The target is a DNA-directed RNA polymerase from the TACK group.

Target sequence: MFEVELTLDFKDPAISKIVFESLSPEVANPPSRRVNTLIEHYPPKIFLYLSSYNPSLLRAALNSFLRLIMLLEEIFKSLKSEALS

Starting antibody Fv, with heavy (HC) and light (LC) chains each numbered sequentially: VH: QVQLQQSAAELARPGASVKMSCKASGYTSDDLIIHWIKQRPGQGLEWIGYINADIDLTEYNQKFRDKTTLTADKSSSTAYMQLSSLTSEDSAVYYCARDEFRPYFKLYWGQGTLVTVSA VL: QAVVTQESALTTSPGETVTLTCRSSTGAITNANSANWVQEKPDHLFTGLIGGTSIRSPGVPARFSGSLIGDKAALTITGAQTEDEAIYFCALRYSTPFVFGGGTKLTVL

Predicted structure:
């Protein structure tokens, strides 16, 4: 069994709430049934847990979540900059 | 090894306030997150709210928002709950529960504080 | 506002497998709801059994397991014992708040 745990600190509970809500459908409908995915919201943090007997599937799932997280971070950075201007 | 020690039982009159404590022991690197739960005699459990004691971040069940105030003292690892404008409906056992994600997803329960509101 | 529903009572016998269920009024329960199972024994003794839908707490006997079955969360006791007679609460997370079910009274005869 291969496992990955991530603790993500967004500093702002409003941001962590939106990120959690954006990730929840992906946790509910994972791309592979061979990857177990759990998520919990501990504002302003998110805990993400992934496990699989297949390390290649685990890596692919992890990369998918990280790409989505980075995209959301960039969107919020852009929106925050516009609000300040 | 994680333990929660709650303050002693309270006897109060209607209209008064009580403040109870929940002291956590067993240090971890994670934030100290404390949930508060109400159980009336012979009834189920109601979630009151939570506090992240490290940053004083709170969230309340809307039912309890005007009834309860959650605070914490990070230096003593103690969370507090104050109940105001007490009525007989507030007579219950109140639990604190530590929300621990190491080891994964464990709730540790305190022993409860009995509040009795009587005339 | 979510309502979490559990069986009010179940009866089993020592050695039997019994499954308790938990349903949400808002739809299917998923791993994002991080279902928790809590045991209440006499004198208000609360013990967390399962968190994160399926993660058994340290020290909890292996006969307790958590899962998702269809749209519901489930607690399965494989080989029930007389000391398992208790009230079992399901708690679902909706982001941060918990919503508790009404509890299932399990009788072991």

All structures and outcomes here are computed predictions, untested by experiment.

The first mutant is HC Ile33→Arg + HC Phe101→Pro. Both original residues rest against target Tyr42, and the phenylalanine also meets Phe47. The pair is predicted to be beneficial and becomes the current lead. Both replacements keep Tyr42, the proline gives up Phe47, and HC Asp99 no longer sits close to target Glu40. Less repulsion between these acids may help, though neither mutation can be credited alone.

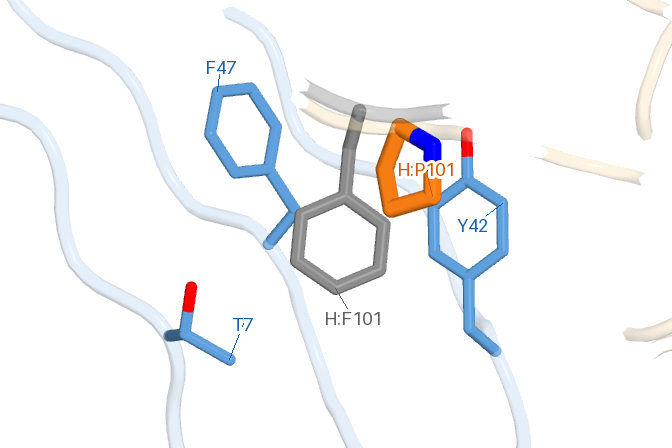
HC Phe101→Pro, with the old side chain gray, the new one orange, and target Thr7, Tyr42 and Phe47 blue. Only one of the repeated predictions is pictured each time, with dashes for its possible hydrogen bonds; the text goes by what most predictions agree on, which may be fewer bonds.

LC Asn31→Val + LC Ser95→Met alters two hydrogen-bonding residues: the asparagine engages target Asn36 and the Thr37 and Ile39 backbones, and the serine engages His41. The prediction is strongly deleterious, with no reliable binding mode. These nonpolar side chains probably cannot replace the side-chain hydrogen bonds.

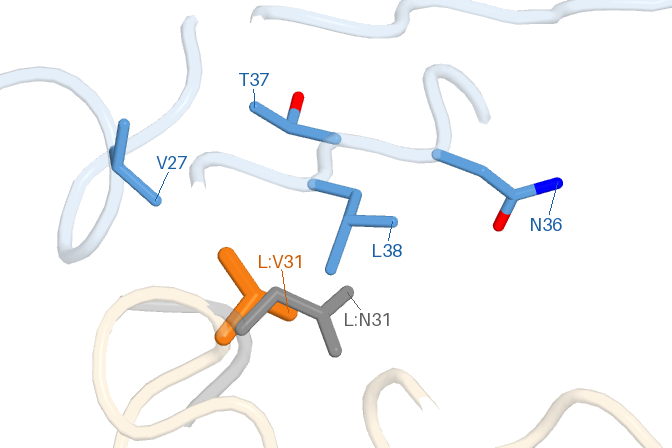
LC Asn31→Val beside target Asn36, Thr37 and Leu38.

In HC Asp31→Asn + HC Glu100→Asp, the original aspartate forms a salt bridge with target Lys45, while the glutamate has no consistent partner. This mutant is predicted to be highly deleterious. The new residues only graze target Lys45 and Tyr42, respectively, and HC Arg33 loses Tyr42. Breaking the charge pair is a likely cause.

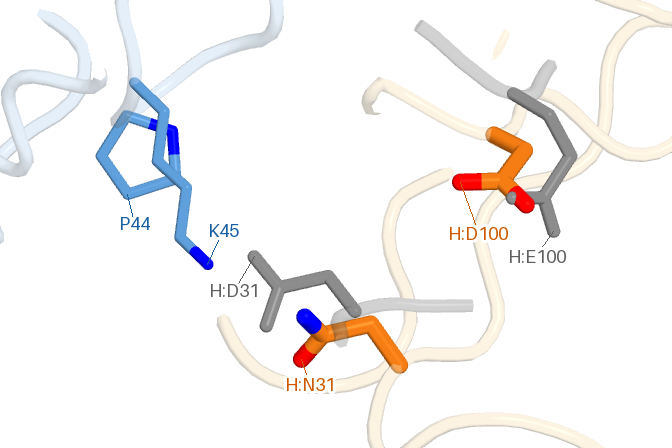
HC Asp31→Asn + HC Glu100→Asp with target Pro44 and Lys45.

HC Pro101→Leu + LC Ser95→Tyr enlarges a proline touching target Tyr42 and a serine touching Phe20 and His41. The predicted effect is strongly deleterious. Leucine adds target Thr7, Lys45 and Phe47, and tyrosine meets Phe20 and Glu21, but the serine's hydrogen bonds to His41 vanish. Extra packing apparently cannot make up for them.

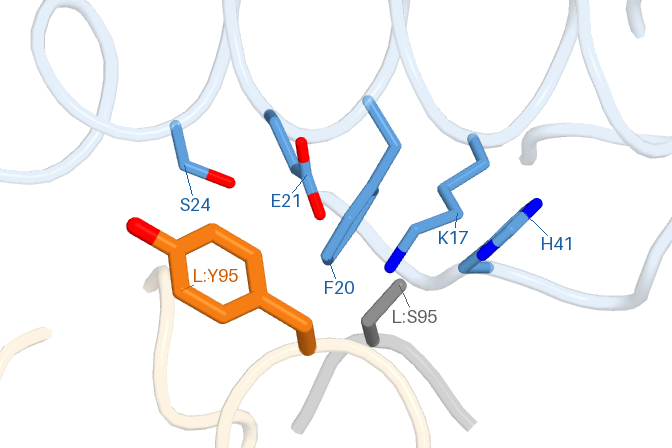
LC Ser95→Tyr near target Phe20, Glu21 and His41.

Next comes HC Tyr104→Arg + LC Ala32→Gly. In the current lead the tyrosine makes no persistent contact, and the alanine lies against target Ser24 and Val27. The pair is predicted to be deleterious. Arginine gains a salt bridge to target Glu5, and glycine's backbone hydrogen-bonds to Ser24. Lost methyl packing and a more flexible loop may outweigh these gains.

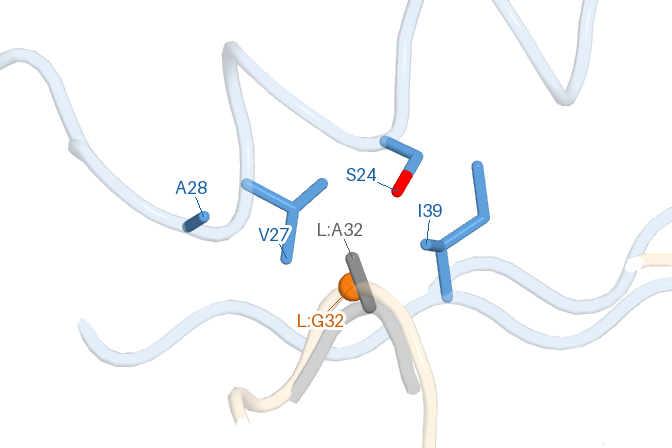
LC Ala32→Gly beside target Ser24 and Val27.

HC Asp99→Val + LC Ser34→Ala replaces an aspartate against target Tyr42 and a serine hydrogen-bonded to Glu40. Predicted to be beneficial, both mutations are carried forward into the current lead. Alanine only brushes target Ile39 and Glu40, but HC Val99, Pro101 and Phe105 now all pack around Glu40. Removing a nearby negative charge plausibly lets CDR-H3 settle against this glutamate, although the two mutations are not tested separately.

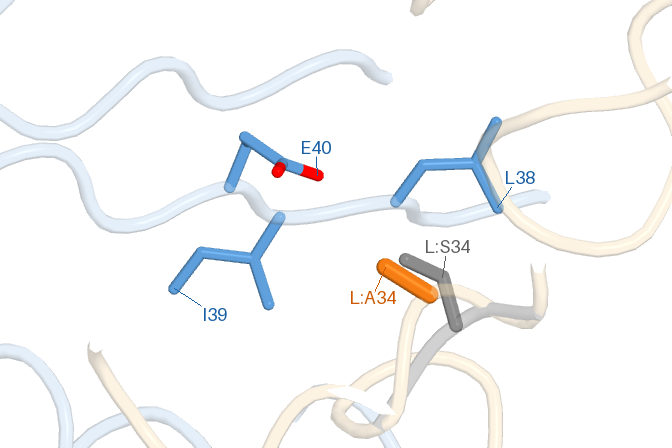
LC Ser34→Ala with target Leu38, Ile39 and Glu40.

HC Asn52→Tyr + LC Arg93→Pro changes an asparagine bonded to the backbone of target Pro43 and an arginine that pairs with Glu40 and bonds to the His41 backbone. The result is predicted to be severely deleterious. Tyrosine meets target Pro44, proline finds no lasting partner, and the antibody shifts. The lost polar links probably help hold it in register.

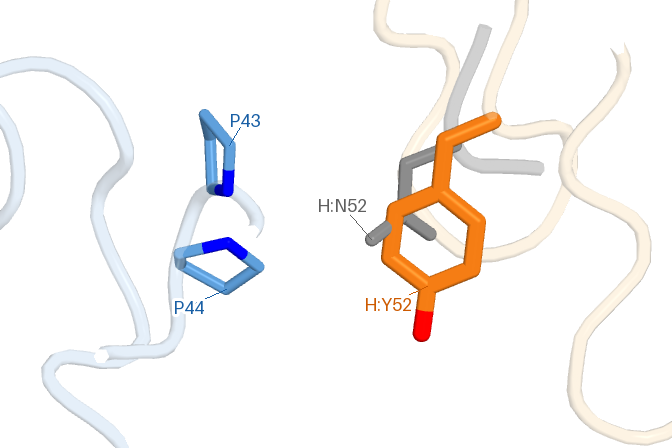
HC Asn52→Tyr near target Pro43 and Pro44.

In HC Leu57→Val + LC Ala34→Leu, the original leucine covers target Pro13 and Pro43, and the alanine skims Ile39 and Glu40. The prediction is strongly deleterious, and no dependable complex emerges. Valine may be too short to reach the prolines, or the new leucine may crowd Glu40.

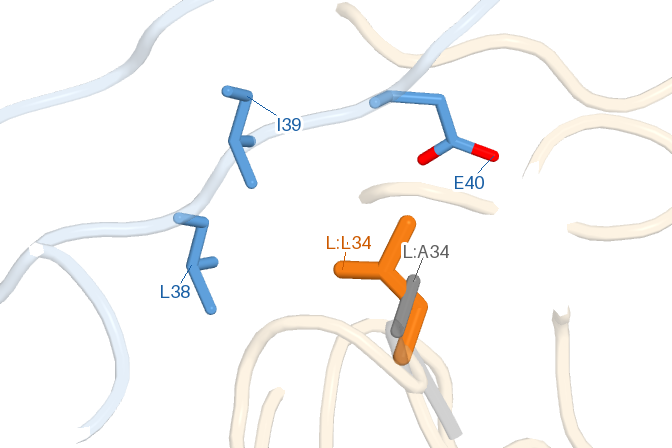
LC Ala34→Leu with target Leu38, Ile39 and Glu40.

HC Asp31→Met + HC Asn52→Phe acts on the partners of target Lys45 and the Pro43 backbone. It is predicted to be highly deleterious, leaving the binding geometry uncertain. The likely problem is that hydrophobic side chains can supply neither the salt bridge nor the hydrogen bond.

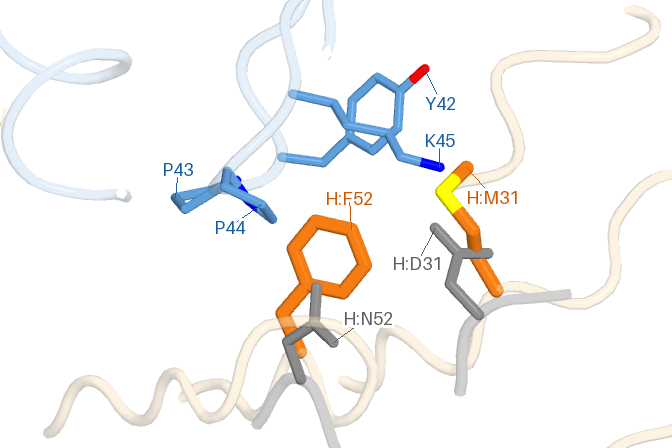
HC Asp31→Met + HC Asn52→Phe, overlaid on the current lead's pose, with target Pro43 and Lys45.

LC Thr30→Trp + LC Thr96→Tyr puts aromatic rings where threonines touch target Ala28 and Pro43. The modelled effect is severely deleterious. The antibody cannot be placed with confidence, perhaps because one or both sites lack room for a ring.

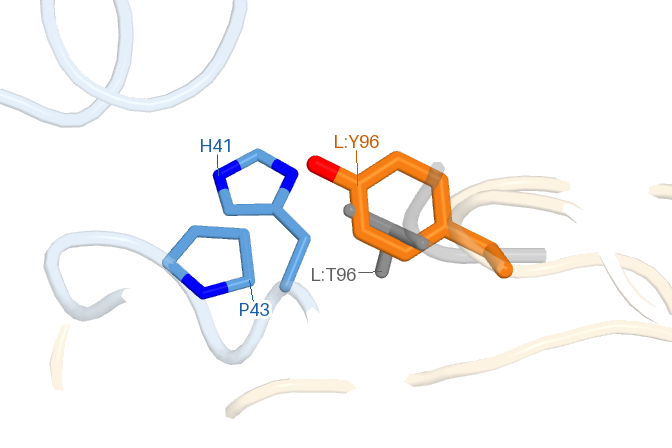
LC Thr96→Tyr beside target His41 and Pro43.

With HC Tyr50→Ile + LC Ser95→Gly, the outgoing tyrosine both covers target Pro43 and bonds to its backbone, while the serine contacts Phe20 and His41. This is predicted to be strongly deleterious. The antibody binds in a different orientation, with isoleucine on target Tyr42 and glycine scarcely reaching Phe20. Losing two hydrogen-bonding hydroxyls may explain the move.

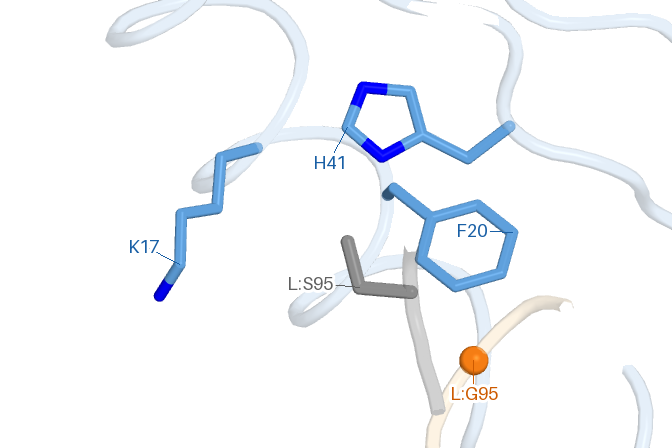
LC Ser95→Gly near target Lys17, Phe20 and His41.

HC Pro103→Lys + LC Ala32→Glu introduces charges at a proline without a regular target partner and an alanine against target Ser24. The prediction is highly deleterious, with no well-defined complex. Glutamate may not fit against the target helix, and removing proline may loosen CDR-H3.

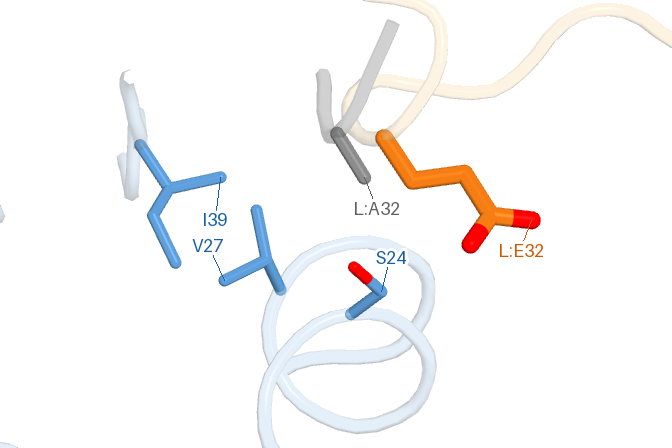
LC Ala32→Glu, overlaid on the current lead's pose, with target Ser24, Val27 and Ile39.

LC Asn31→Asp + LC Ala32→Pro changes CDR-L1 neighbours, the first touching target Asn36, Thr37 and Leu38, the second Ser24. Together they are predicted to be severely deleterious, and no trustworthy pose results. Aspartate lacks asparagine's side-chain hydrogen-bond donor and proline restricts the backbone, so either could disturb the loop's fit along the target strand.

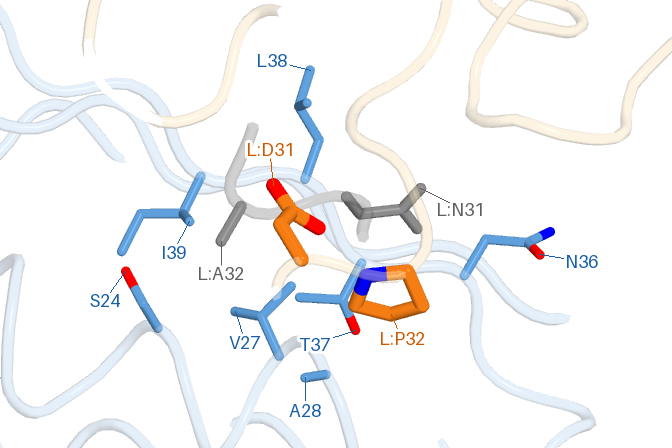
LC Asn31→Asp + LC Ala32→Pro with target Ser24, Asn36, Thr37 and Leu38.

In HC Leu57→Ser + LC Gly52→Ile, the leucine starts against target Pro13 and Pro43, and the glycine just reaches Leu38. The predicted outcome is strongly deleterious. Isoleucine packs against Leu38, but serine only grazes target Tyr42 and Pro43, the antibody shifts, and HC Val99 and Pro101 leave Glu40. Lost hydrophobic cover or added bulk could be responsible.

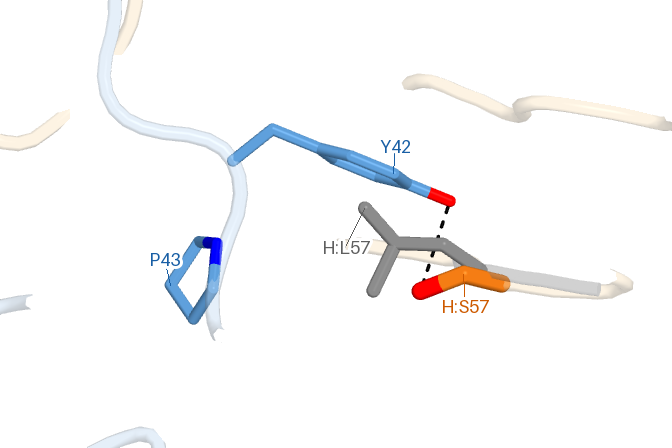
HC Leu57→Ser near target Tyr42 and Pro43, with the current lead overlaid on the mutant's pose.

HC Asp31→Asn + HC Ala53→Ile alters the partner of target Lys45 and an alanine with no stable contact. It is predicted to be highly deleterious, without a credible binding mode. Every mutant lacking this aspartate fares badly, suggesting that its charge matters, although each carries a second mutation.

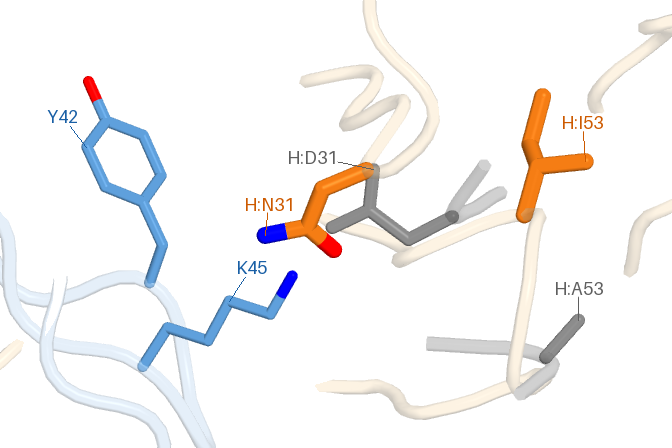
HC Asp31→Asn + HC Ala53→Ile with target Tyr42 and Lys45.

HC Ile55→Met + HC Phe105→Val replaces an isoleucine on target Pro13 and Pro44 and a ring spanning Leu38, Glu40, Phe47 and Tyr49. The prediction is severely deleterious. Methionine touches target Lys11 and Pro44, valine holds no steady contact, and the pose shifts. Valine is probably too small to bridge the target's strands.

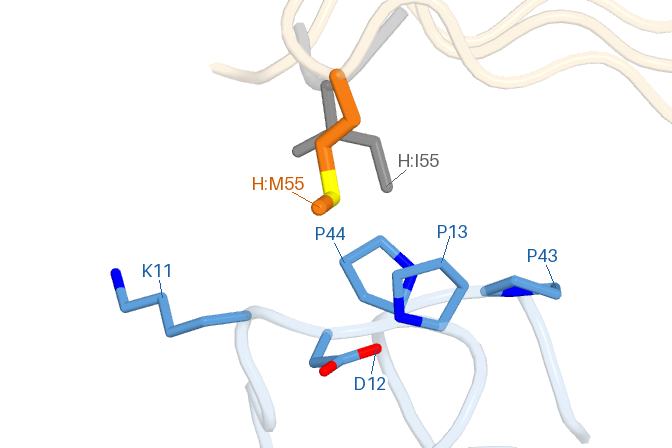
HC Ile55→Met near target Lys11, Pro13 and Pro44.

HC Phe105→Met + LC Gly52→Lys exchanges that same ring and the glycine skimming target Leu38. This pair is predicted to be strongly deleterious, with the antibody's placement unresolved. Flexible methionine may substitute poorly for a flat ring, and lysine may suit the hydrophobic Leu38 badly.

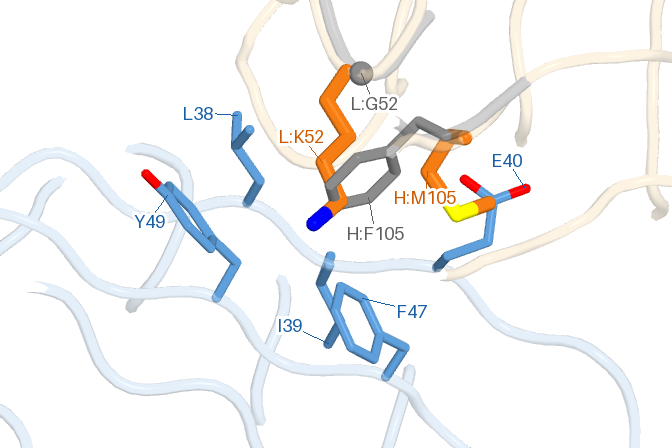
HC Phe105→Met + LC Gly52→Lys, overlaid on the current lead's pose, with target Leu38, Glu40, Phe47 and Tyr49.

HC Leu57→Ile + LC Thr96→Leu changes two residues resting on target Pro43, the first also on Pro13. The effect is predicted to be highly deleterious. Isoleucine keeps both prolines, but LC Leu96 loses contact, and CDR-H3 loses some packing on target Glu40 and Phe47. The local contacts do not fully explain so large an effect.

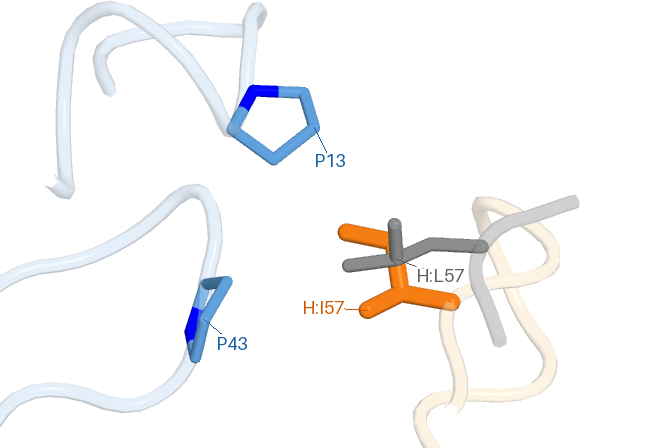
HC Leu57→Ile beside target Pro13 and Pro43.

The best design overall carries HC Ile33→Arg + HC Asp99→Val + HC Phe101→Pro + LC Ser34→Ala. Relative to the start, this set is predicted to be strongly beneficial, and its interface is modelled with confidence.

Its sequence: VH: QVQLQQSAAELARPGASVKMSCKASGYTSDDLRIHWIKQRPGQGLEWIGYINADIDLTEYNQKFRDKTTLTADKSSSTAYMQLSSLTSEDSAVYYCARVEPRPYFKLYWGQGTLVTVSA VL: QAVVTQESALTTSPGETVTLTCRSSTGAITNANAANWVQEKPDHLFTGLIGGTSIRSPGVPARFSGSLIGDKAALTITGAQTEDEAIYFCALRYSTPFVFGGGTKLTVL

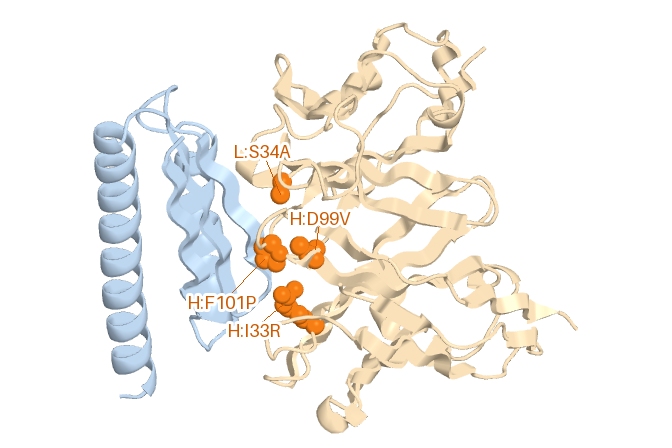
The whole complex, with the target pale blue, the binder pale orange and the mutated side chains as orange spheres.

Against this target, the predictions favor nonpolar CDR-H3 packing across the strands bearing Leu38, Glu40, Tyr42, Phe47 and Tyr49, supplied by compact HC Val99 and Pro101 and aromatic HC Phe105. HC Arg33 also rests on target Tyr42, while aliphatic HC Ile55 and Leu57 cover target Pro13, Pro43 and Pro44.

Around this patch they favor complementary charges: HC Asp31 for target Lys45, HC Arg102 for Glu5, and LC Arg93 for Glu40. Hydrogen-bonding side chains are preferred at HC Tyr50 and Asn52 for the target's Pro43 backbone, LC Asn31 for Asn36 and Thr37, and LC Ser95 for His41.

Because the mutations come in pairs, single-position preferences remain inferences. With that caution, the predictions favor alanine at LC 32 and 34, and argue against an acid at HC 99, bulky residues at LC 30, 52, 95 or 96, and trading polar anchors for extra hydrophobic contact.